Client: The target is a YlxR domain-containing protein from Mollicutes.

Its sequence is: MMKMKKILKKTNTKIYMIKNNLRKDVVSKEMLDKSALIRVVLNKNNEIFIDLTYKADGRGVYVKNDLNSVKIAKQKNLLSRGLKTKVDLSIYDELEKLFNEQN

The starting nanobody is: EVQLVESGGGLVQPGGSLRLSCAASGLTFAIRILSWVRQAPGKGLEWIGRIDFYGDTLYNPSLQSLVTISRDNSKNTLYLQMNSLRAEDTATYYCARHNNPSLVMEYWGQGTTVTVSS

Backbone model:
């Protein structure tokens, strides 16, 4: 794969990246655009799952779309605190699997 | 290893339409933001648009009426539909993956060439 010059036509992308689509990252506590975050949902049936569509009904908590952030959330069990309920550790394993880059 | 392979380029007449594909491997396609970028001969790179992993698109305003970006996560494939093509749309078309959490396009395909000519 060929690496190209990184930054192109930033004016257009910068304008549209500053939208009212901000959510709080549970790890950094920063407000980030939802395109930089992964949503985990607690629904009315007390089911907890990763919501890559951003359309599932329920209470959401968000973690930066970054493996290190997911690992910190696991170490400190931050999804449990963010969803205000007990969270099975398997959800963090599912989150980590999203970052497996293989053929 | 991350690979992006564009296809579908070729010779097309003015006013025609063309659908480009970008096949991705070695990456978790479902969580990545992807863009199309083009480079006309002797010109700089021009960003066409992007699609977020949840399906929302953002387009270069000068091109938005002529292009549509879509993705099929089951096939790990990104698409670019282009309509009403003109000679100035002659270019090499690249797909690129944004580097998370930054929006820098760091992984690029080799490109596919579109020539619009009578």
């Amino acid at each position: 794969m060929m690496k190209m010059k990184k930054i192109l036509k930033k004016t257009n992308t910068k304008i549209y990246m500053i939208k009212n689509n901000l959510r709080k990252d549970v790890v950094s506590k920063e407000m980030l655009d939802k395109s930089a975050l992964i949503r985990v949902v607690l629904n009315k049936n007390n089911e907890i799952f990763i919501d890559l569509t951003y359309k599932a009904d329920g209470r959401g908590v968000y973690v930066k779309n970054d493996l290190n952030s997911v690992k910190i959330a696991k170490q400190k069990n931050l999804l449990s605190r963010g969803l205000k309920t007990k969270v099975d550790l398997s959800i963090y394993d599912e989150l980590e699997k999203l970052f497996n880059e293989q053929n | 290893e991350v690979q992006l392979v564009e296809s579908g380029g070729g010779l097309v007449q003015p006013g025609g339409s063309l659908r480009l594909s970008c096949a991705a491997s070695g990456l978790t396609f479902a969580i990545r933001i992807l863009s199309w970028v083009r480079q006309a001969p002797g010109k700089g790179l021009e960003w066409i648009g992007r699609i977020d992993f949840y399906g929302d698109t953002l387009y270069n305003p000068s091109l938005q009426s002529l292009v549509t970006i879509s993705r099929d996560n089951s096939k790990n494939t990104l698409y670019l539909q282009m309509n009403s093509l003109r000679a100035e749309d002659t270019a090499t078309y690249y797909c690129a993956r944004h580097n998370n959490p930054s929006l820098v396009m760091e992984y690029w395909g080799q490109g596919t060439t579109v020539t619009v000519s009578s």

Consultant: The structures and the effects of every mutation are inferred from computed predictions, not measured.

Client: Numbering sequentially along each chain, the first step is D56T in the binder's CDR2. What happens?

Consultant: It is predicted to weaken binding. D56 lies at the edge of target K34, and threonine would give up any charge attraction to that lysine. This is an inference, since the mutant cannot be placed reliably on the target.

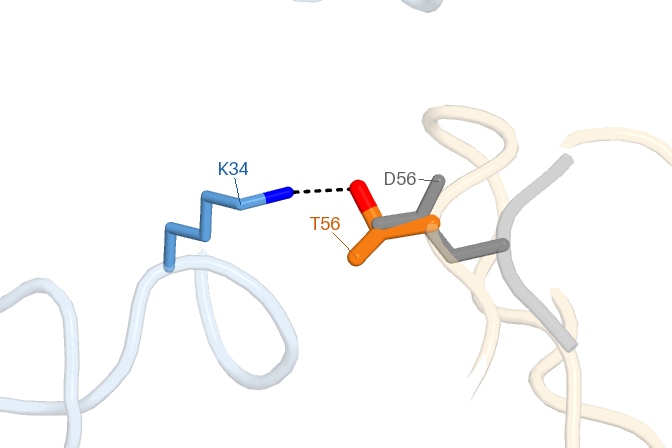
D56T beside target K34, with the old side chain gray, the new one orange and the target blue. The close-ups each come from a single predicted structure, whose polar contacts are dashed; a bond that most other predictions lack is treated as absent in the text.

Client: What about R50A, also in CDR2?

Consultant: The modelled interface deteriorates sharply. R50 only grazes target M17 and S35, and the alanine variant has no dependable binding geometry. Such light contacts do not explain so large a loss.

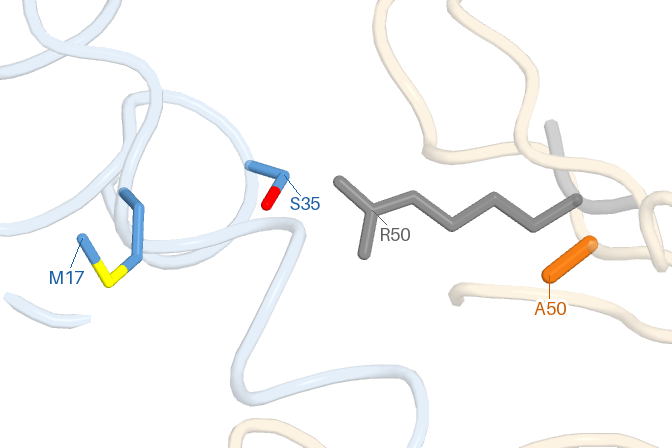
R50A with target M17 and S35.

Client: How does D52N fare in the same loop?

Consultant: It is computed to be unfavorable. D52 hardly reaches target S35, while the uncharged asparagine rests against it in a shifted pose. Closer contact alone is evidently not enough, and the lost charge or the shift may outweigh it.

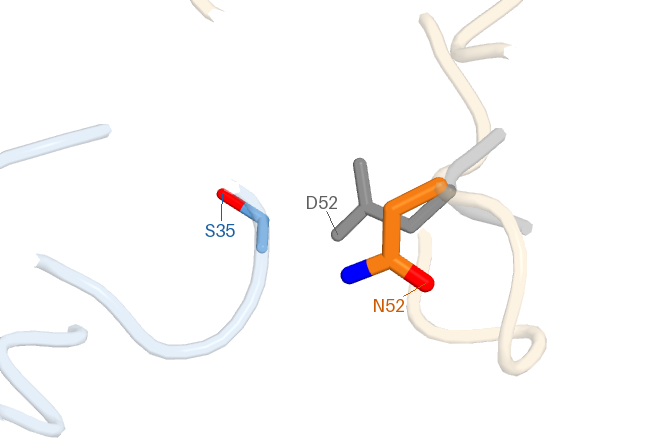
D52N with target S35.

Client: And T28F, in CDR1?

Consultant: This is predicted to be very damaging. T28 sits against target L98 and hydrogen-bonds to its backbone. Phenylalanine has no hydroxyl for that bond and needs much more room, which may be why no convincing complex emerges.

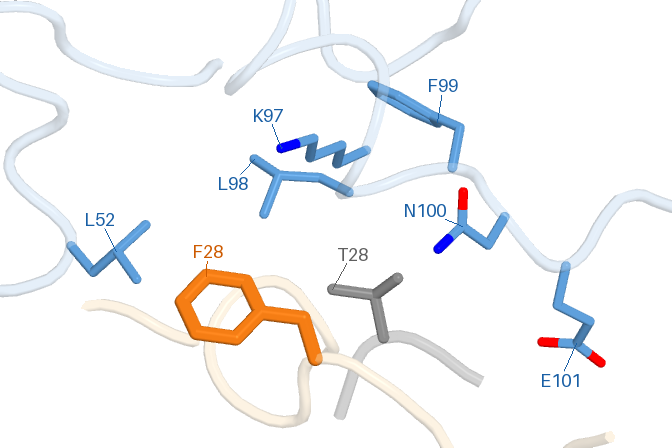
T28F with target L52 and the stretch from K97 to E101.

Client: What does N100Y do in CDR3?

Consultant: It is predicted to weaken binding. The binder's N100 lies against target N65, where a compact amide suits a polar neighbor. A tyrosine ring may be too bulky there, although the mutant's placement is too uncertain to show it.

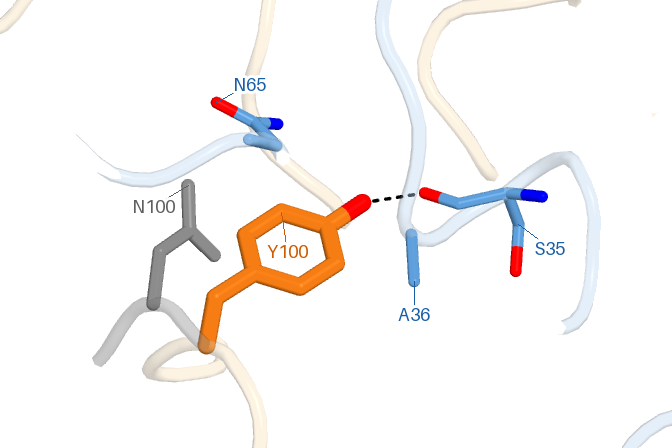
N100Y with target S35, A36 and N65.

Client: Back in CDR2, what comes of Y54S?

Consultant: It is computed to be strongly unfavorable. The binder's Y54 spreads across target K34, S35, T53 and Y54. Serine keeps a hydroxyl but probably cannot cover that surface without a ring, and the variant finds no reliable pose.

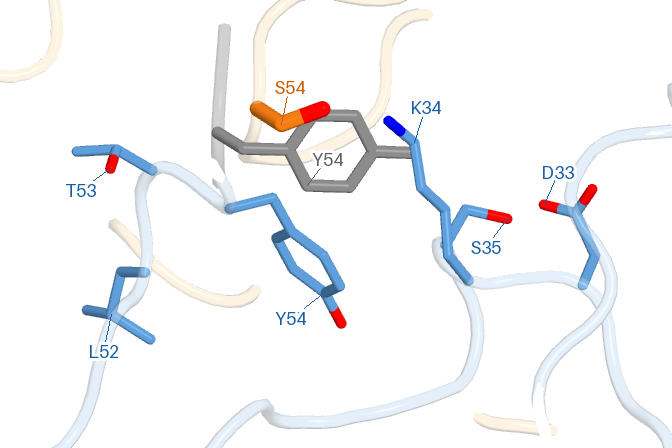
Y54S with target D33 to S35 and L52 to Y54.

Client: How does T28E compare with the running best?

Consultant: Predicted binding is much weaker, with no trustworthy placement. Glutamate cannot donate a side-chain hydrogen bond to the backbone of target L98 as threonine can, and it brings negative charge near target E101. Taken with T28F, this suggests a need for a small hydrogen-bond donor.

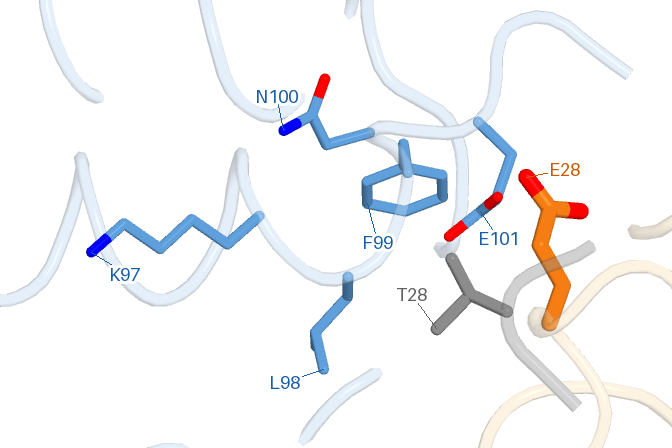
T28E with target K97 to E101, including L98.

Client: What is the result for R50T?

Consultant: It is predicted to be tolerated, with no real gain, so the starting design remains the running best. Arginine's faint contacts with target M17 and S35 give way to a faint one with I15. The binder shifts: its D52 forms a salt bridge with target K34, and its Y54 hydrogen-bonds to the backbone of target L37 and R39. Meanwhile, binder F53 leaves target Y54 and binder Y54 leaves target S35, so the gains and losses seem to cancel.

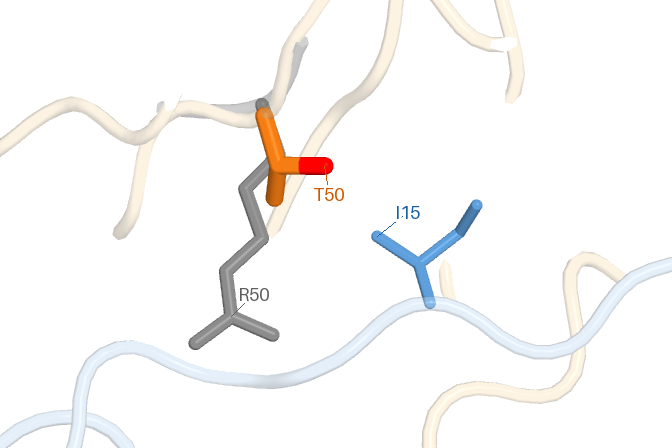
R50T near target I15, with the old binder laid onto the new pose.

Client: And F53P, in CDR2?

Consultant: The modelled interface deteriorates. F53 leans on target L52 and Y54, good partners for an aromatic ring. Proline removes that ring and constrains the backbone. Either could matter, and the mutant's pose is too doubtful to separate them.

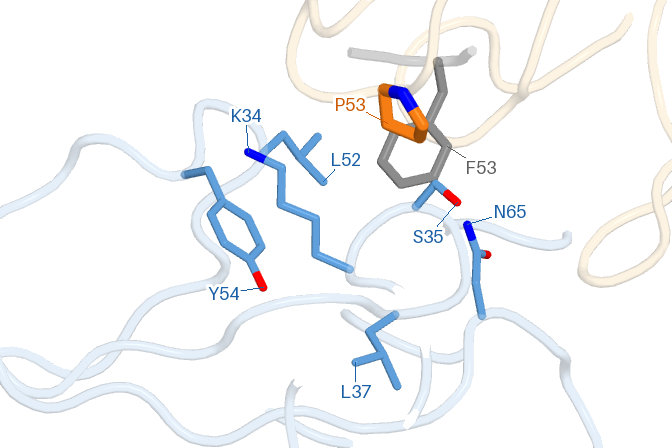
F53P with target K34, S35, L37, L52, Y54 and N65.

Client: What happens with Y54H?

Consultant: It is computed to be unfavorable, and no dependable complex results. Histidine is smaller and more polar than tyrosine, so it probably covers target K34, S35, T53 and Y54 less well. The loss is milder than with serine, consistent with a ring doing part of the job.

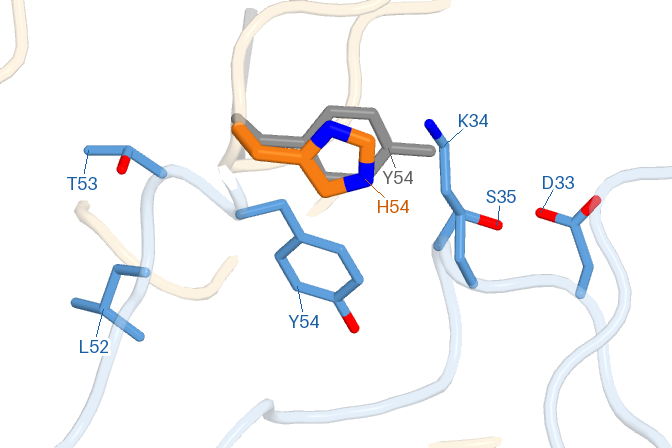
Y54H with target D33 to S35 and L52 to Y54.

Client: How about G26K, in CDR1?

Consultant: Predicted binding is essentially unchanged, and the mutation is not kept. Like glycine, lysine only skims target E101, Q102 and N103 at the end of the chain, so its charge finds no firm partner. As the pose shifts, binder W47 meets target Y16 and binder I31 loses target L52.

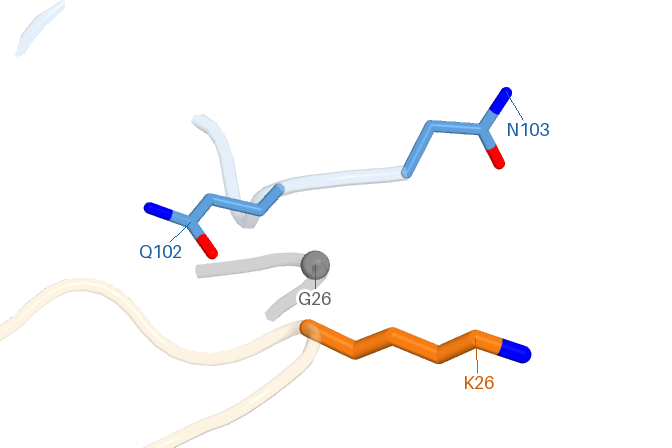
G26K with target Q102 and N103.

Client: What does D52Y do?

Consultant: It is predicted to strengthen binding greatly and becomes the running best. Where aspartate only brushes target S35, tyrosine settles against both S35 and I18. Given the result with asparagine, the benefit probably comes from the ring's reach and surface more than from removing the charge. The pose also moves: binder N100 gains a hydrogen bond to the backbone of target S35, while binder I33 and P101 loosen from target S35 and K64, respectively.

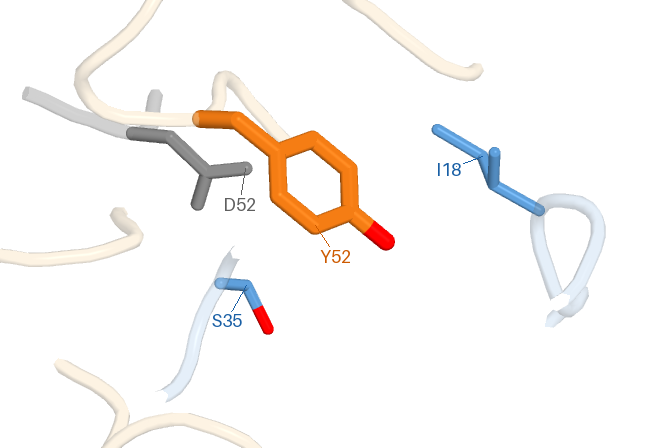
D52Y with target I18 and S35.

Client: With Y52 carried forward, the next step is I33T in CDR1. How does it fare?

Consultant: The modelled interface improves, making this the running best. I33 by now scarcely reaches target S35, and threonine has no consistent target contact, so the effect looks indirect. A smaller, more polar residue may let the loops settle differently. In the shifted pose, target E101 takes a hydrogen bond from the backbone of binder T28 and a salt bridge from binder R32. Binder N100 trades its bond to target S35 for contact with target N65, and binder F53 loses target L52.

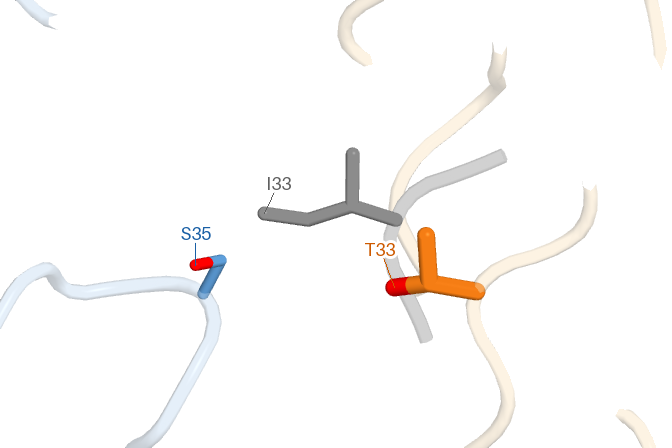
I33T with target S35.

Client: On that background, what about P101V in CDR3?

Consultant: It is computed to be favorable and joins D52Y and I33T in the running best. Proline makes only glancing contact with target A36 and K64, whereas valine nestles against K64, whose long hydrocarbon stem can suit a nonpolar neighbor. Binder N100 also gains a hydrogen bond to the backbone of target N65, perhaps because the loop is freer without proline.

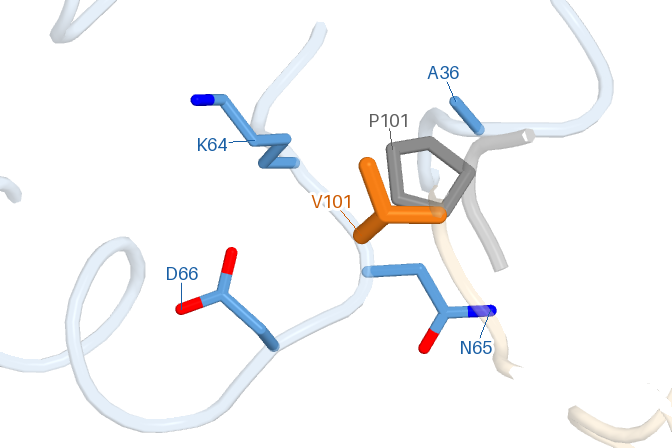
P101V with target A36, K64, N65 and D66.

Client: And L27N, in CDR1?

Consultant: It is computed to be about neutral, so L27 stays. Leucine just reaches target E101, while asparagine hydrogen-bonds to the backbone of target Q102. However, binder T28 moves off target L98, losing its hydrogen bond there, to lie against target F99 and E101 and bond with the latter. This looks like an even exchange.

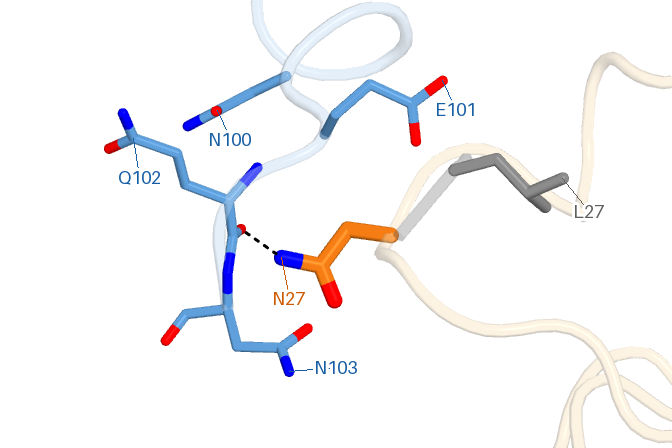
L27N with target N100 to N103, the old binder laid onto the new pose.

Client: What does Y54H do in the present running best?

Consultant: Here too it is predicted to weaken binding. Histidine keeps tyrosine's contacts with target K34, T53 and Y54 but loses S35. That supports the idea that the larger ring is needed to span this patch, and tyrosine is retained.

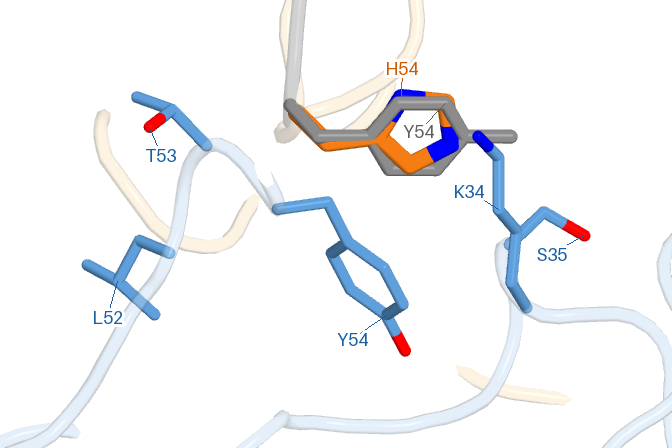
Y54H with target K34, S35 and L52 to Y54, the old binder laid onto the new pose.

Client: Next door, what comes of F53M?

Consultant: It is predicted to be highly damaging. In the running best, F53 presses against target S35 and Y54. Methionine only brushes target S35, L37, I38, L52 and N65, suggesting that a flexible chain cannot replace the flat ring. The binder shifts, parting its I31 from target L52 and its Y54 from target S35, and breaking the salt bridge from its R32 to target E101. New contacts from binder V2 to target E101 and binder A30 to target L52 do not compensate, nor does a backbone hydrogen bond between binder G26 and target Q102.

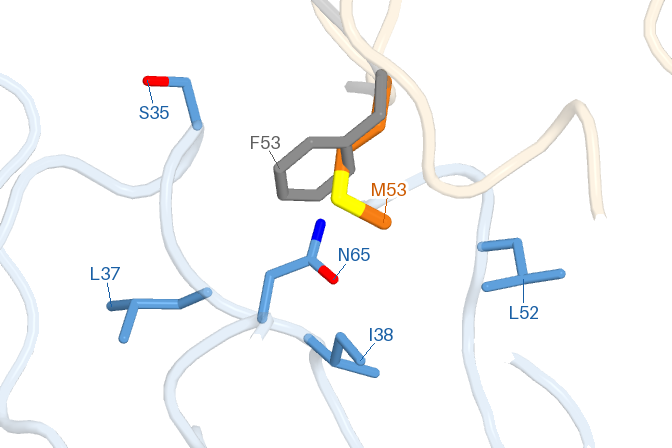
F53M with target S35, L37, I38, L52 and N65, the old binder laid onto the new pose.

Client: How does V101I compare?

Consultant: The modelled interface is about as good as before, and valine stays. Isoleucine keeps the contact with target K64 and extends to N65. Either branched, nonpolar side chain seems to serve, with no evident reward for the extra carbon.

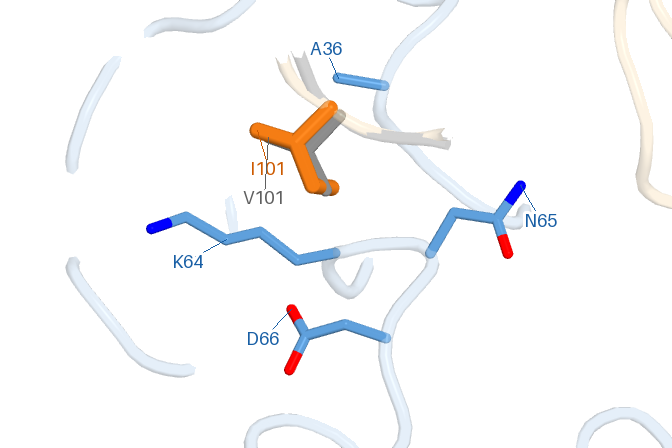
V101I with target A36, K64, N65 and D66.

Client: What about L34F, in CDR1?

Consultant: It is predicted to be tolerated without benefit and is not carried forward. The pose shifts, but neither leucine nor phenylalanine holds a lasting contact with the target. This position usually faces the nanobody's core, which may explain the indifference.

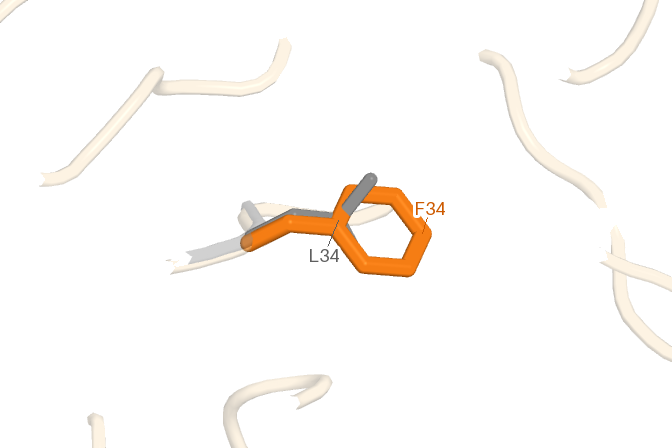
L34F with the old binder laid onto the new pose and no target residue close enough to draw.

Client: Which design ranks highest overall?

Consultant: The one combining I33T, D52Y and P101V. It is predicted to bind far more strongly than the starting design, and its interface is modelled with confidence.

Its sequence is: EVQLVESGGGLVQPGGSLRLSCAASGLTFAIRTLSWVRQAPGKGLEWIGRIYFYGDTLYNPSLQSLVTISRDNSKNTLYLQMNSLRAEDTATYYCARHNNVSLVMEYWGQGTTVTVSS

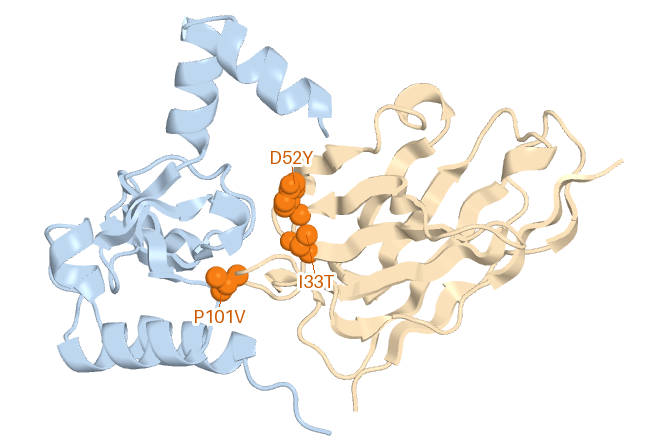
The whole final complex, with the target pale blue, the binder pale orange and the side chains that differ from the start as orange spheres.

Client: So what does this target want from a binder?

Consultant: The predictions favor an aromatic run in CDR2: Y52 against target S35, F53 against target S35 and Y54, and the binder's Y54 across target K34, S35, T53 and Y54. Beside them, they favor an acidic D56, which forms a salt bridge with target K34 in the final model.

In CDR1, they favor a small hydrogen-bond donor, T28, at the backbone of target L98. Binder I31 covers the nonpolar target residues L52, L98 and F99, and binder R32 pairs with target E101, though no mutation tests either position. Threonine is preferred to isoleucine at binder position 33, apparently for indirect reasons. In CDR3, the preference is for a compact amide, N100, hydrogen-bonding to target N65, followed by valine or isoleucine against target K64.

The predictions argue against bulky or acidic residues at binder position 28, alanine at 50, asparagine at 52, loss of the ring at 53, smaller side chains at 54, threonine at 56 and tyrosine at 100. They also give little reward for a new hydrogen bond that comes at the cost of existing contacts.